The starting design was a 94-residue helical minibinder modelled against the hydrogenase assembly protein HupF from Pseudomonadota.

Target sequence: MCLAHPMKVLSLEGPSSAICDHAGKAQRVDIAFIDELAPGDWVTVHLGIAREKVSEADARQITDALSALDMVRRGETDIDHLFADLVDREPPRPPVSGPRDES

Starting design: PSKEELIEILKNAESIEDLKEALEALKEFAKNFSDESARRLIEAIEYLQSKISFSASDMKMLAYYMAKFLINNPELRDPELIEAMKEIVLKFSQ

Computed backbone of the complex, before any changes:
């Protein structure tokens, strides 16, 4: 399976080329097959070619997930700032059916 | 499964069926640990196993609980395991 990475568009160089950010490094990406791309948009990129647009929300979630695992590889333990919506919460689970007992 | 078996299962996952097998393996691996981070990872996996498709949000949740598990069990901080975990997140968030 070919892995496509999310990258943020930094600037456009014409109809078929953009400079995108990947993990803090600028890269030139072929965007010839992507419609209506603007700086600040996100794309998935494989082998230097943009495959599709992705929402900023999805791209940021993927980026946060990968960053946290990289931090753990480096021995860093303060990852909670990437996951503010999950801190001190239990994982979701199916709702309990039936009425709540009185006690 | 052993850590080495888990790494291989995670690295080789390509389909949704493979992902569900990988989640089962990770859950069984985590059951060997009694800390709260292992329990939370197991619960997250059980939630994900109930689904038929996965979003970027689902993969971020999985990554969070996997990361906390490794933080609380630092002997498991193995570059190969972490790369396999990253591959799962990347493969199944797209």
């Amino acid at each position: 399976m070919c892995l496509a990475h999310p990258m943020k568009v930094l600037s456009l160089e014409g109809p078929s080329s953009a400079i995108c950010d990947h993990a803090g490094k600028a890269q030139r990406v072929d965007i010839a097959f992507i419609d209506e791309l603007a700086p600040g948009d996100w794309v998935t990129v494989h082998l230097g070619i943009a495959r599709e647009k992705v929402s900023e929300a999805d791209a940021r979630q993927i980026t946060d997930a990968l960053s946290a695992l990289d931090m753990v590889r480096r021995g860093e333990t303060d990852i909670d700032h990437l996951f503010a919506d999950l801190v001190d919460r239990e994982p979701p689970r199916p709702p309990v059916s039936g009425p709540r007992d009185e006690s | 499964p052993s850590k080495e078996e888990l790494i291989e299962i995670l690295k080789n996952a390509e389909s949704i069926e493979d992902l569900k097998e990988a989640l089962e393996a990770l859950k069984e691996f985590a059951k060997n640990f009694s800390d709260e981070s292992a329990r939370r990872l197991i619960e997250a996996i059980e939630y994900l196993q109930s689904k038929i498709s996965f979003s970027a949000s689902d993969m971020k949740m999985l990554a969070y609980y996997m990361a906390k598990f490794l933080i609380n069990n630092p002997e498991l901080r193995d570059p190969e395991l972490i790369e396999a975990m990253k591959e799962i997140v990347l493969k199944f968030s797209q």

The binder's fourth and fifth helices lay along the target's helix from D58 to R73. The fourth also reached target I79, F83 and L86, the fifth met target L3 and H5, and the third brushed target P91 and P92. Every structure and outcome here was computed, with a prediction rather than an experiment deciding each comparison. Each round edited the binder and compared the result with the working design, the best one up to that point.

In the first round, Y to L at position 47 seemed to leave predicted affinity intact. The binder's tyrosine, in the third helix, had rested on target P92, while the shorter leucine found no lasting partner. Aromatic rings stack well on proline, but this pairing appeared dispensable. The starting design remained the working design.

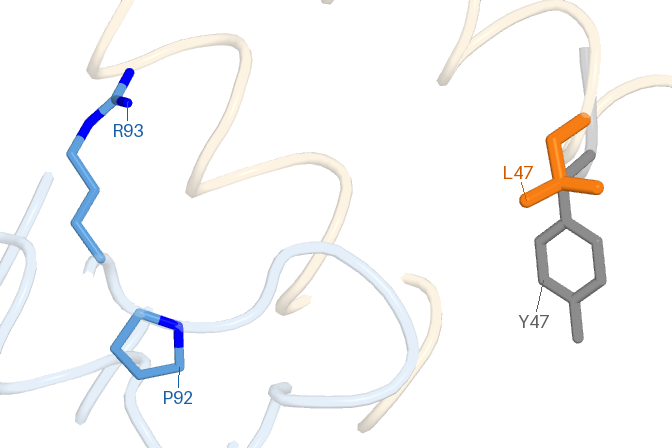
Y to L at position 47 beside target P92 and R93, with the old side chain gray, the new one orange and the target's residues blue. Each close-up shows one of several predicted models, with close polar atoms joined by dashes; only those that persist from model to model count as bonds in the text.

When introduced together, R to Q at position 40 and Q to E at position 94 had no appreciable effect on predicted binding. In the third helix, glutamine settled against target P91, which arginine had only grazed. At the binder's C-terminus, glutamate gave up the hydrogen bond to the backbone of target A4. The changes may have offset each other or both been minor, and neither was kept.

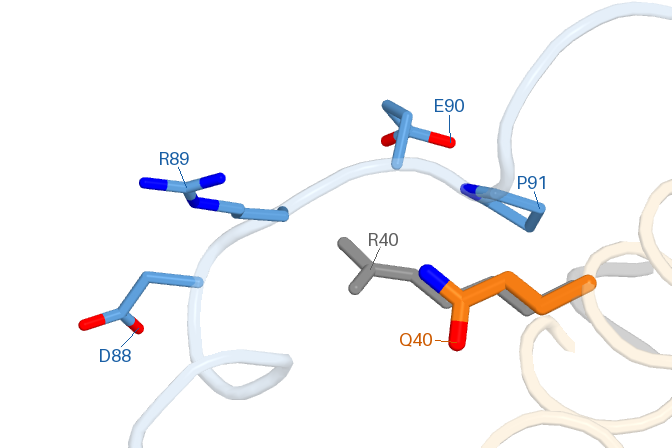
R to Q at position 40, with target D88, R89, E90 and P91.

Carrying K to R at position 86, the modelled complex appeared as stable as with the working design. Both side chains, projecting from the fifth helix, lay against target L66 and L69 and formed a salt bridge with target D70. Both also put a positive charge near target R73. The electrostatic compromise was essentially unchanged, and lysine stayed.

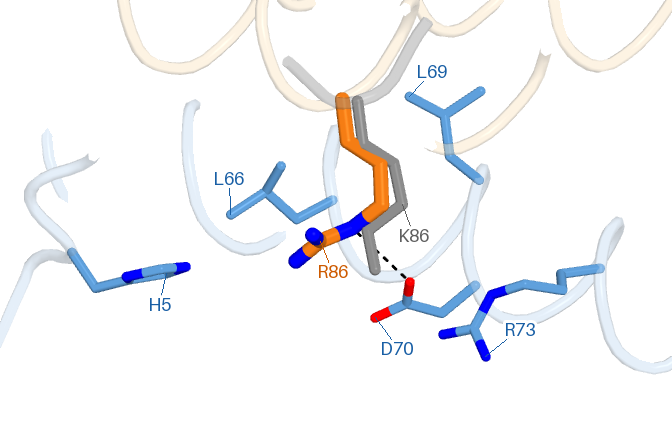
K to R at position 86, with target L66, L69, D70 and R73.

The next round set E to F at position 43 and K to H at position 68 against the working design, and predicted binding was a tie. Phenylalanine kept the third helix's contact with target P91 and removed a negative charge near target E90. In the fourth helix, histidine still touched target I79 but replaced the salt bridge to target D80 with a hydrogen bond. Relieved repulsion may have balanced a weaker attraction. The pair was set aside.

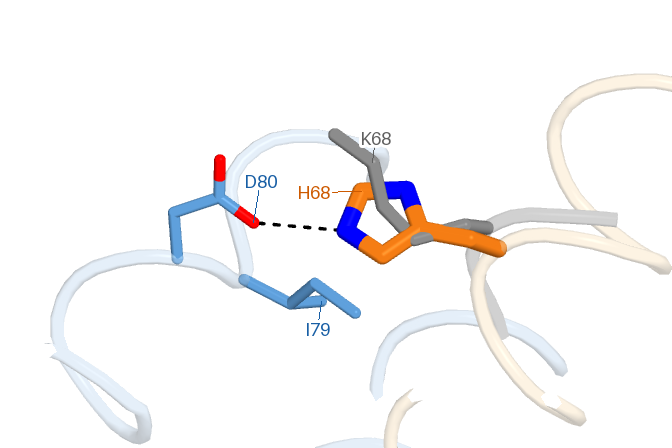
K to H at position 68, with target I79 and D80.

With M to Y at position 61 and I to H at position 82, the binder was expected to bind like the working design. In the fourth helix, tyrosine left methionine's partners, target L86 and P92, for target R93 and P94, hydrogen bonding to the R93 backbone. In the fifth, histidine traded isoleucine's packing on target L69 and V72 for a hydrogen bond to the L69 backbone. The new polar contacts brought no net gain, so neither edit went forward.

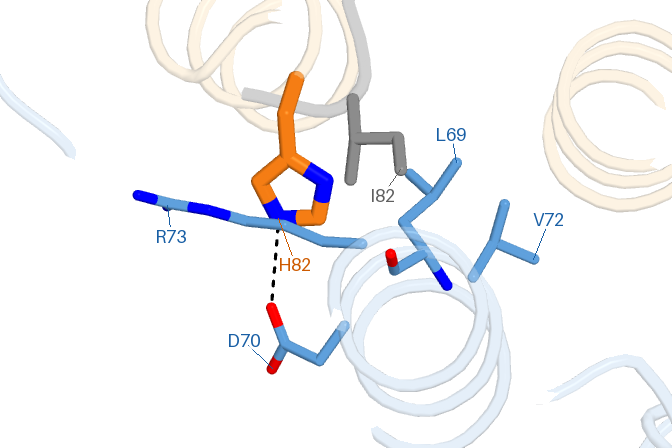
I to H at position 82, with target L69, D70, V72 and R73.

A to Y at position 44 seemed to preserve computed affinity. The third-helix alanine had only skimmed target P91, and the much larger tyrosine made no consistent contact. Extra bulk evidently did not translate into extra interface here, and alanine was retained.

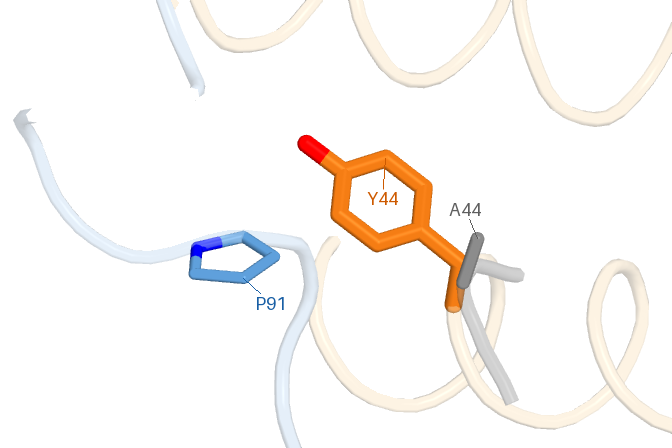
A to Y at position 44, with target P91.

Introducing Y to M at position 47 made no real difference to modelled binding. Like leucine earlier, methionine let go of target P92, and binder E43 and M61 again slipped off the target's prolines. Together, these variants suggested that this edge contributed little. Tyrosine stayed in place.

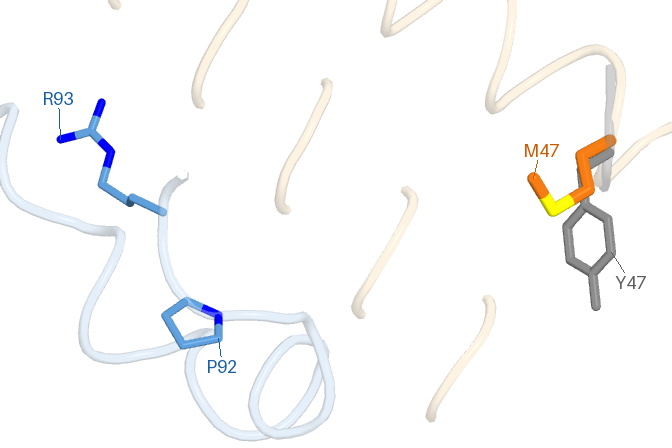
Y to M at position 47, with target P92 and R93.

Carrying L to E at position 90, the complex was predicted to be less stable than with the working design. The fifth-helix leucine had nestled among target L3, H5 and L66. Glutamate still reached both leucines but lost H5, and binder K91 came off target L3. A charged group was probably a poor substitute on this largely nonpolar patch, and the edit was dropped.

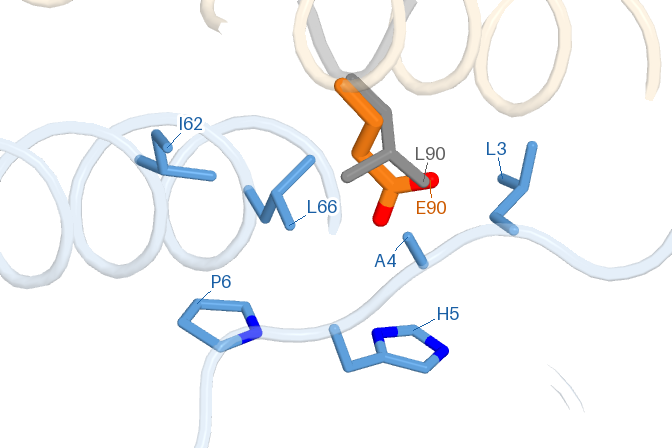
L to E at position 90, with target L3, H5 and L66 among the surrounding residues.

For K to Q at position 91 versus the working design, the binding prediction was a draw. The lysine, near the end of the fifth helix, had leaned on target L3, whereas glutamine held no stable contact. That interaction looked expendable, which also made its loss an unlikely explanation for the previous round. The working design was unchanged.

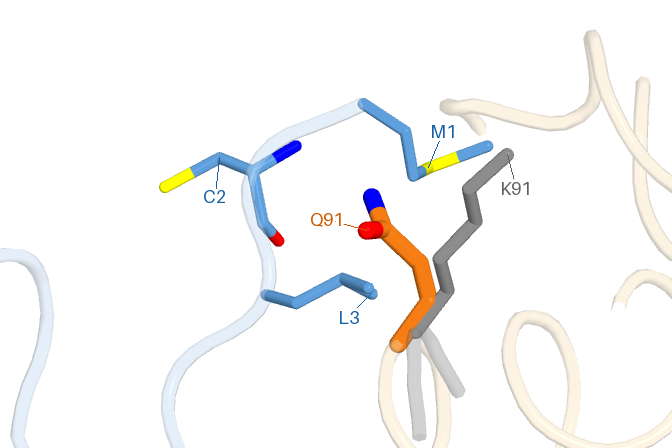
K to Q at position 91, with target M1, C2 and L3.

Carrying Y to Q at position 64 and Q to M at position 94, the binder was predicted to bind about as well as the working design. The fourth-helix tyrosine had spanned target I79, F83 and L86, of which glutamine kept only F83. The terminal methionine exchanged the hydrogen bond to target A4 for packing on target T44. That may have compensated for the missing ring, but the edits were not separated, and neither was adopted.

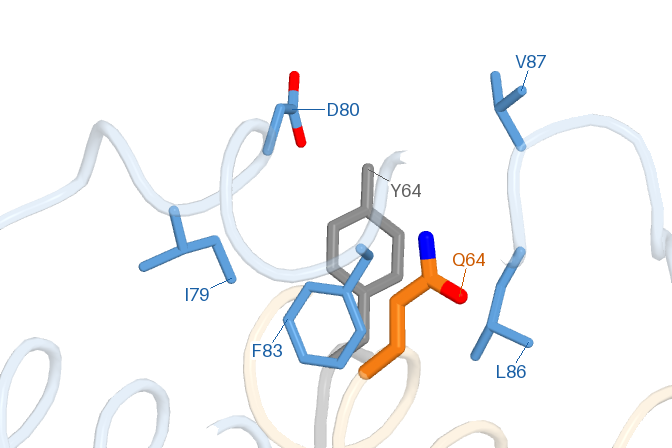
Y to Q at position 64, with target I79, F83 and L86 among the surrounding residues.

A to T at position 67 seemed to leave modelled affinity where it was. The branched threonine, in the fourth helix, filled out toward target A68, L69 and V72, where alanine had made little contact. Binder Y64 meanwhile lost target I79, so packing may simply have been redistributed. Alanine remained.

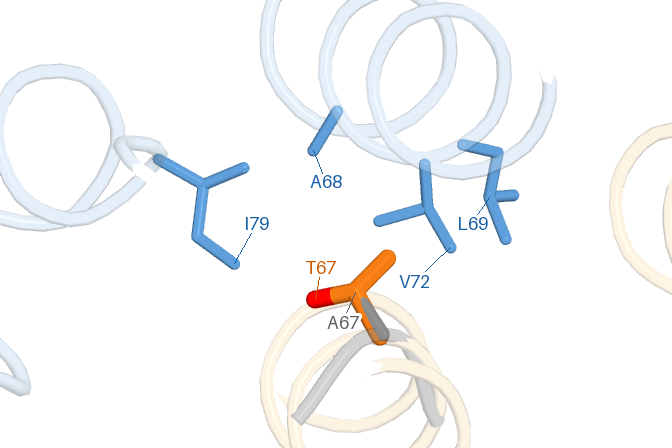
A to T at position 67, with target A68, L69, V72 and I79.

When placed in the fifth helix, E to Y at position 83 and M to W at position 85 did not noticeably alter predicted binding. Tyrosine gave up glutamate's salt bridge to target R73, instead contacting target M1 and L3 and hydrogen bonding to the M1 backbone. Tryptophan sat on target L69 as methionine had. The larger rings were accommodated without evident benefit and were not kept.

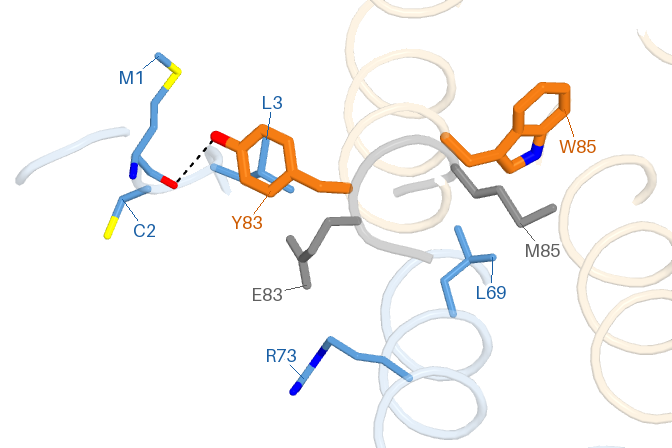
E to Y at position 83 and M to W at position 85, with target M1, L3, L69 and R73.

With L to H at position 90, the modelled complex appeared less stable than with the working design. Histidine made only glancing contact with target L3, A4 and L66, in place of leucine's packing on target L3, H5 and L66. Both polar replacements had now fared worse, suggesting that this site called for an aliphatic side chain. Leucine was retained.

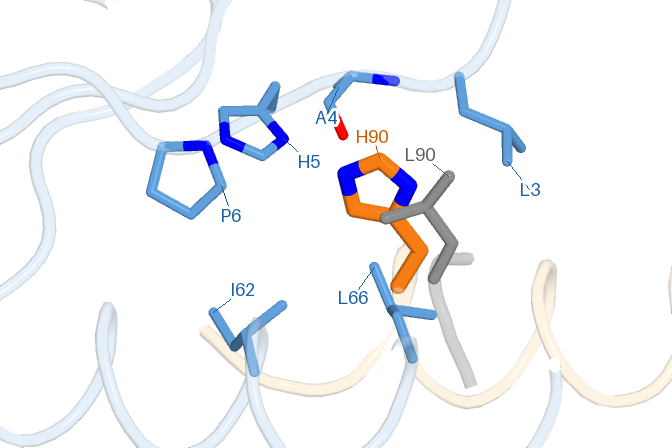
L to H at position 90, with target L3, A4, H5 and L66.

K to R at position 60, weighed against the working design, gave the advantage in predicted binding to the variant. The fourth-helix lysine had packed on target Q61 and F83, formed a salt bridge with target D64 and hydrogen bonded to the backbone of target L82. Arginine kept these and added a salt bridge to target D85 and a hydrogen bond to Q61. Its broad guanidinium group can serve several acceptors at once, which probably suited this acidic site. The variant became the working design.

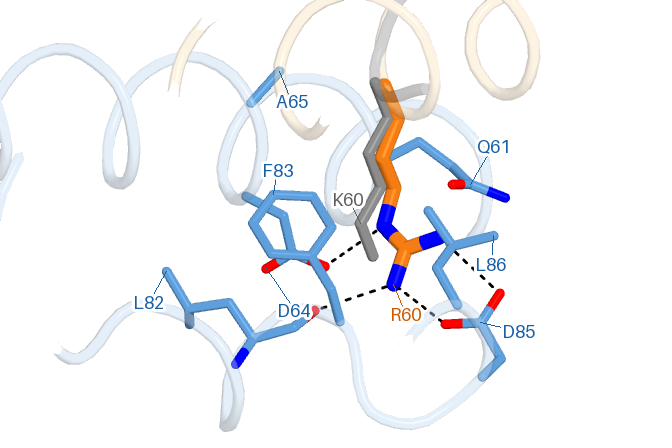
K to R at position 60, with target Q61, D64, L82, F83 and D85.

Carrying E to D at position 43, the binder was expected to bind much like this new working design. Aspartate still touched target P91 and still held a negative charge near target E90. Shortening the side chain changed little of its chemistry, and the edit was left behind.

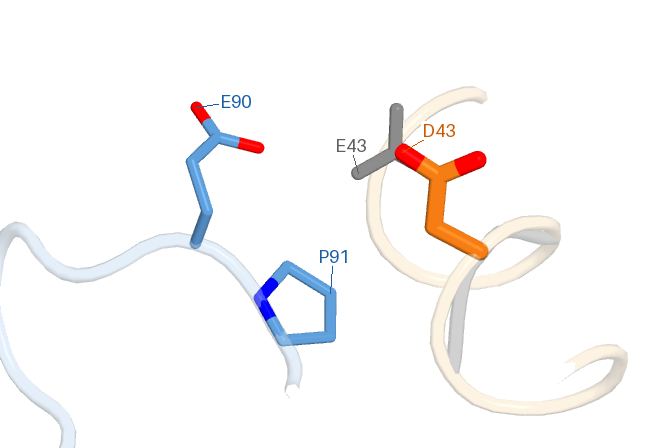
E to D at position 43, with target E90 and P91.

S to L at position 93 seemed to enhance predicted affinity. At the end of the fifth helix, serine had touched only target I62, while leucine also reached target P6 and T44. Binder V89 and F92 came onto I62 as well. The larger nonpolar side chain probably filled a hollow that serine had left open and helped seat the helix. It joined R60 in the working design.

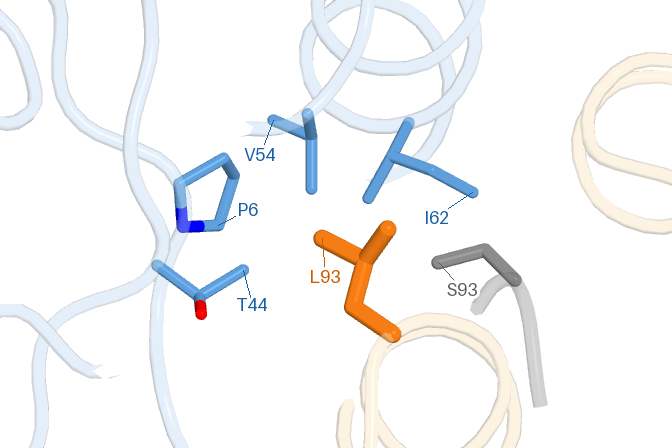
S to L at position 93, with the old binder laid onto the new pose beside target P6, T44, V54 and I62.

When introduced into this binder, R to L at position 60 severely impaired predicted binding. No reliable bound arrangement emerged, so leucine's contacts could not be read. Its side chain could supply neither arginine's salt bridges to target D64 and D85 nor its hydrogen bonds, a likely cause of the loss. Arginine stayed.

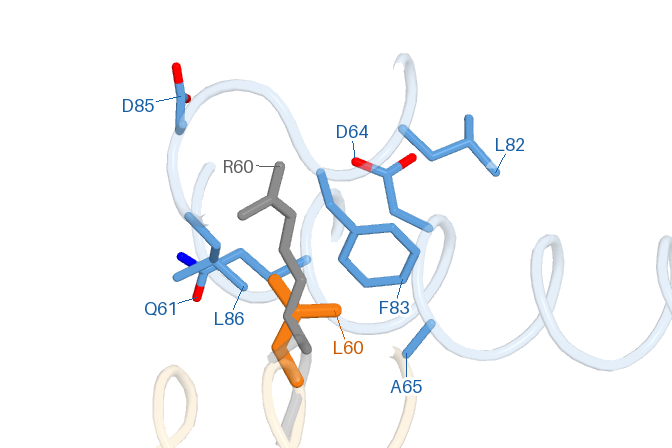
R to L at position 60, with target Q61, D64, L82 and D85.

Carrying M to F at position 66 and K to E at position 86, the complex was computed to be more stable than with the working design. In the fourth helix, phenylalanine packed against target L69, which methionine had hardly reached. Glutamate kept lysine's contacts with target L66 and L69 but switched salt-bridge partners from target D70 to R73, while binder E83 lost its own bridge to R73. Fuller packing, the charge reversal or both could have been responsible. The two edits entered the working design together.

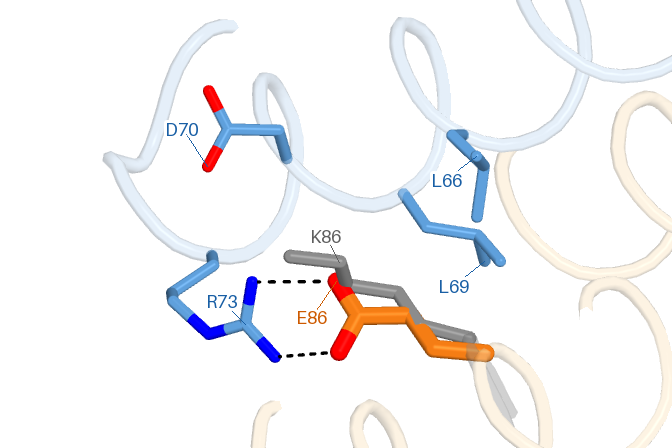
K to E at position 86, with target L66, L69, D70 and R73.

R to Y at position 60 versus the working design gave a large advantage in predicted binding to the working design. Tyrosine still packed on target Q61 and F83 and hydrogen bonded to the backbone of target L82, but the salt bridges to target D64 and D85 were gone. Taken with the lysine and leucine results, this pointed to positive charge as the essential feature. The edit was discarded.

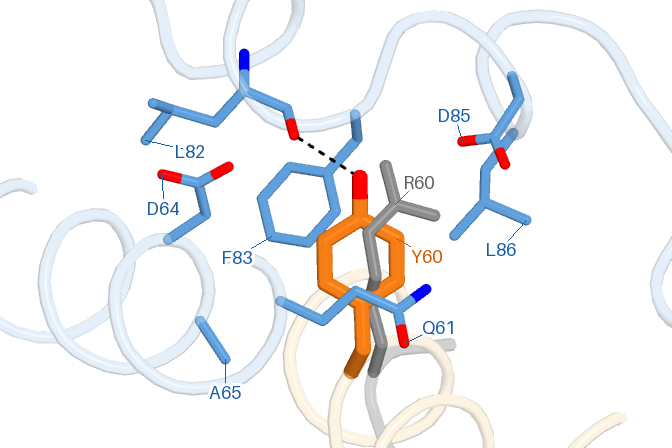
R to Y at position 60, with target Q61, D64, L82, F83 and D85.

The best design overall carried K to R at position 60, M to F at position 66, K to E at position 86 and S to L at position 93. It was predicted to bind far better than the starting design, with a confidently modelled interface.

Final design: PSKEELIEILKNAESIEDLKEALEALKEFAKNFSDESARRLIEAIEYLQSKISFSASDMRMLAYYFAKFLINNPELRDPELIEAMEEIVLKFLQ

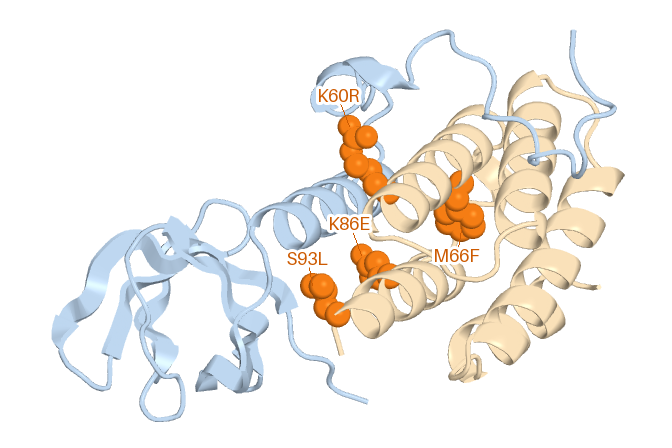
The whole final complex, with the target pale blue, the binder pale orange and the side chains that differ from the start as orange spheres.

For this target, the predictions favored a positive charge at binder position 60, preferably arginine, bridging target D64 and D85. They also favored leucine at binder position 90, against target L3, H5 and L66, and at binder position 93, against target P6, T44 and I62. Phenylalanine at binder position 66, on target L69, and glutamate at binder position 86, paired with target R73, were favored as a combination, with their separate shares unknown.

The predictions were largely indifferent to the edits tried along the binder's third helix, facing the target's prolines, and at binder positions 91 and 94. Adding bulk at binder positions 44, 67, 83 and 85 brought no computed gain. What they argued against was a polar or charged side chain at binder position 90 and, most strongly, an uncharged one at binder position 60.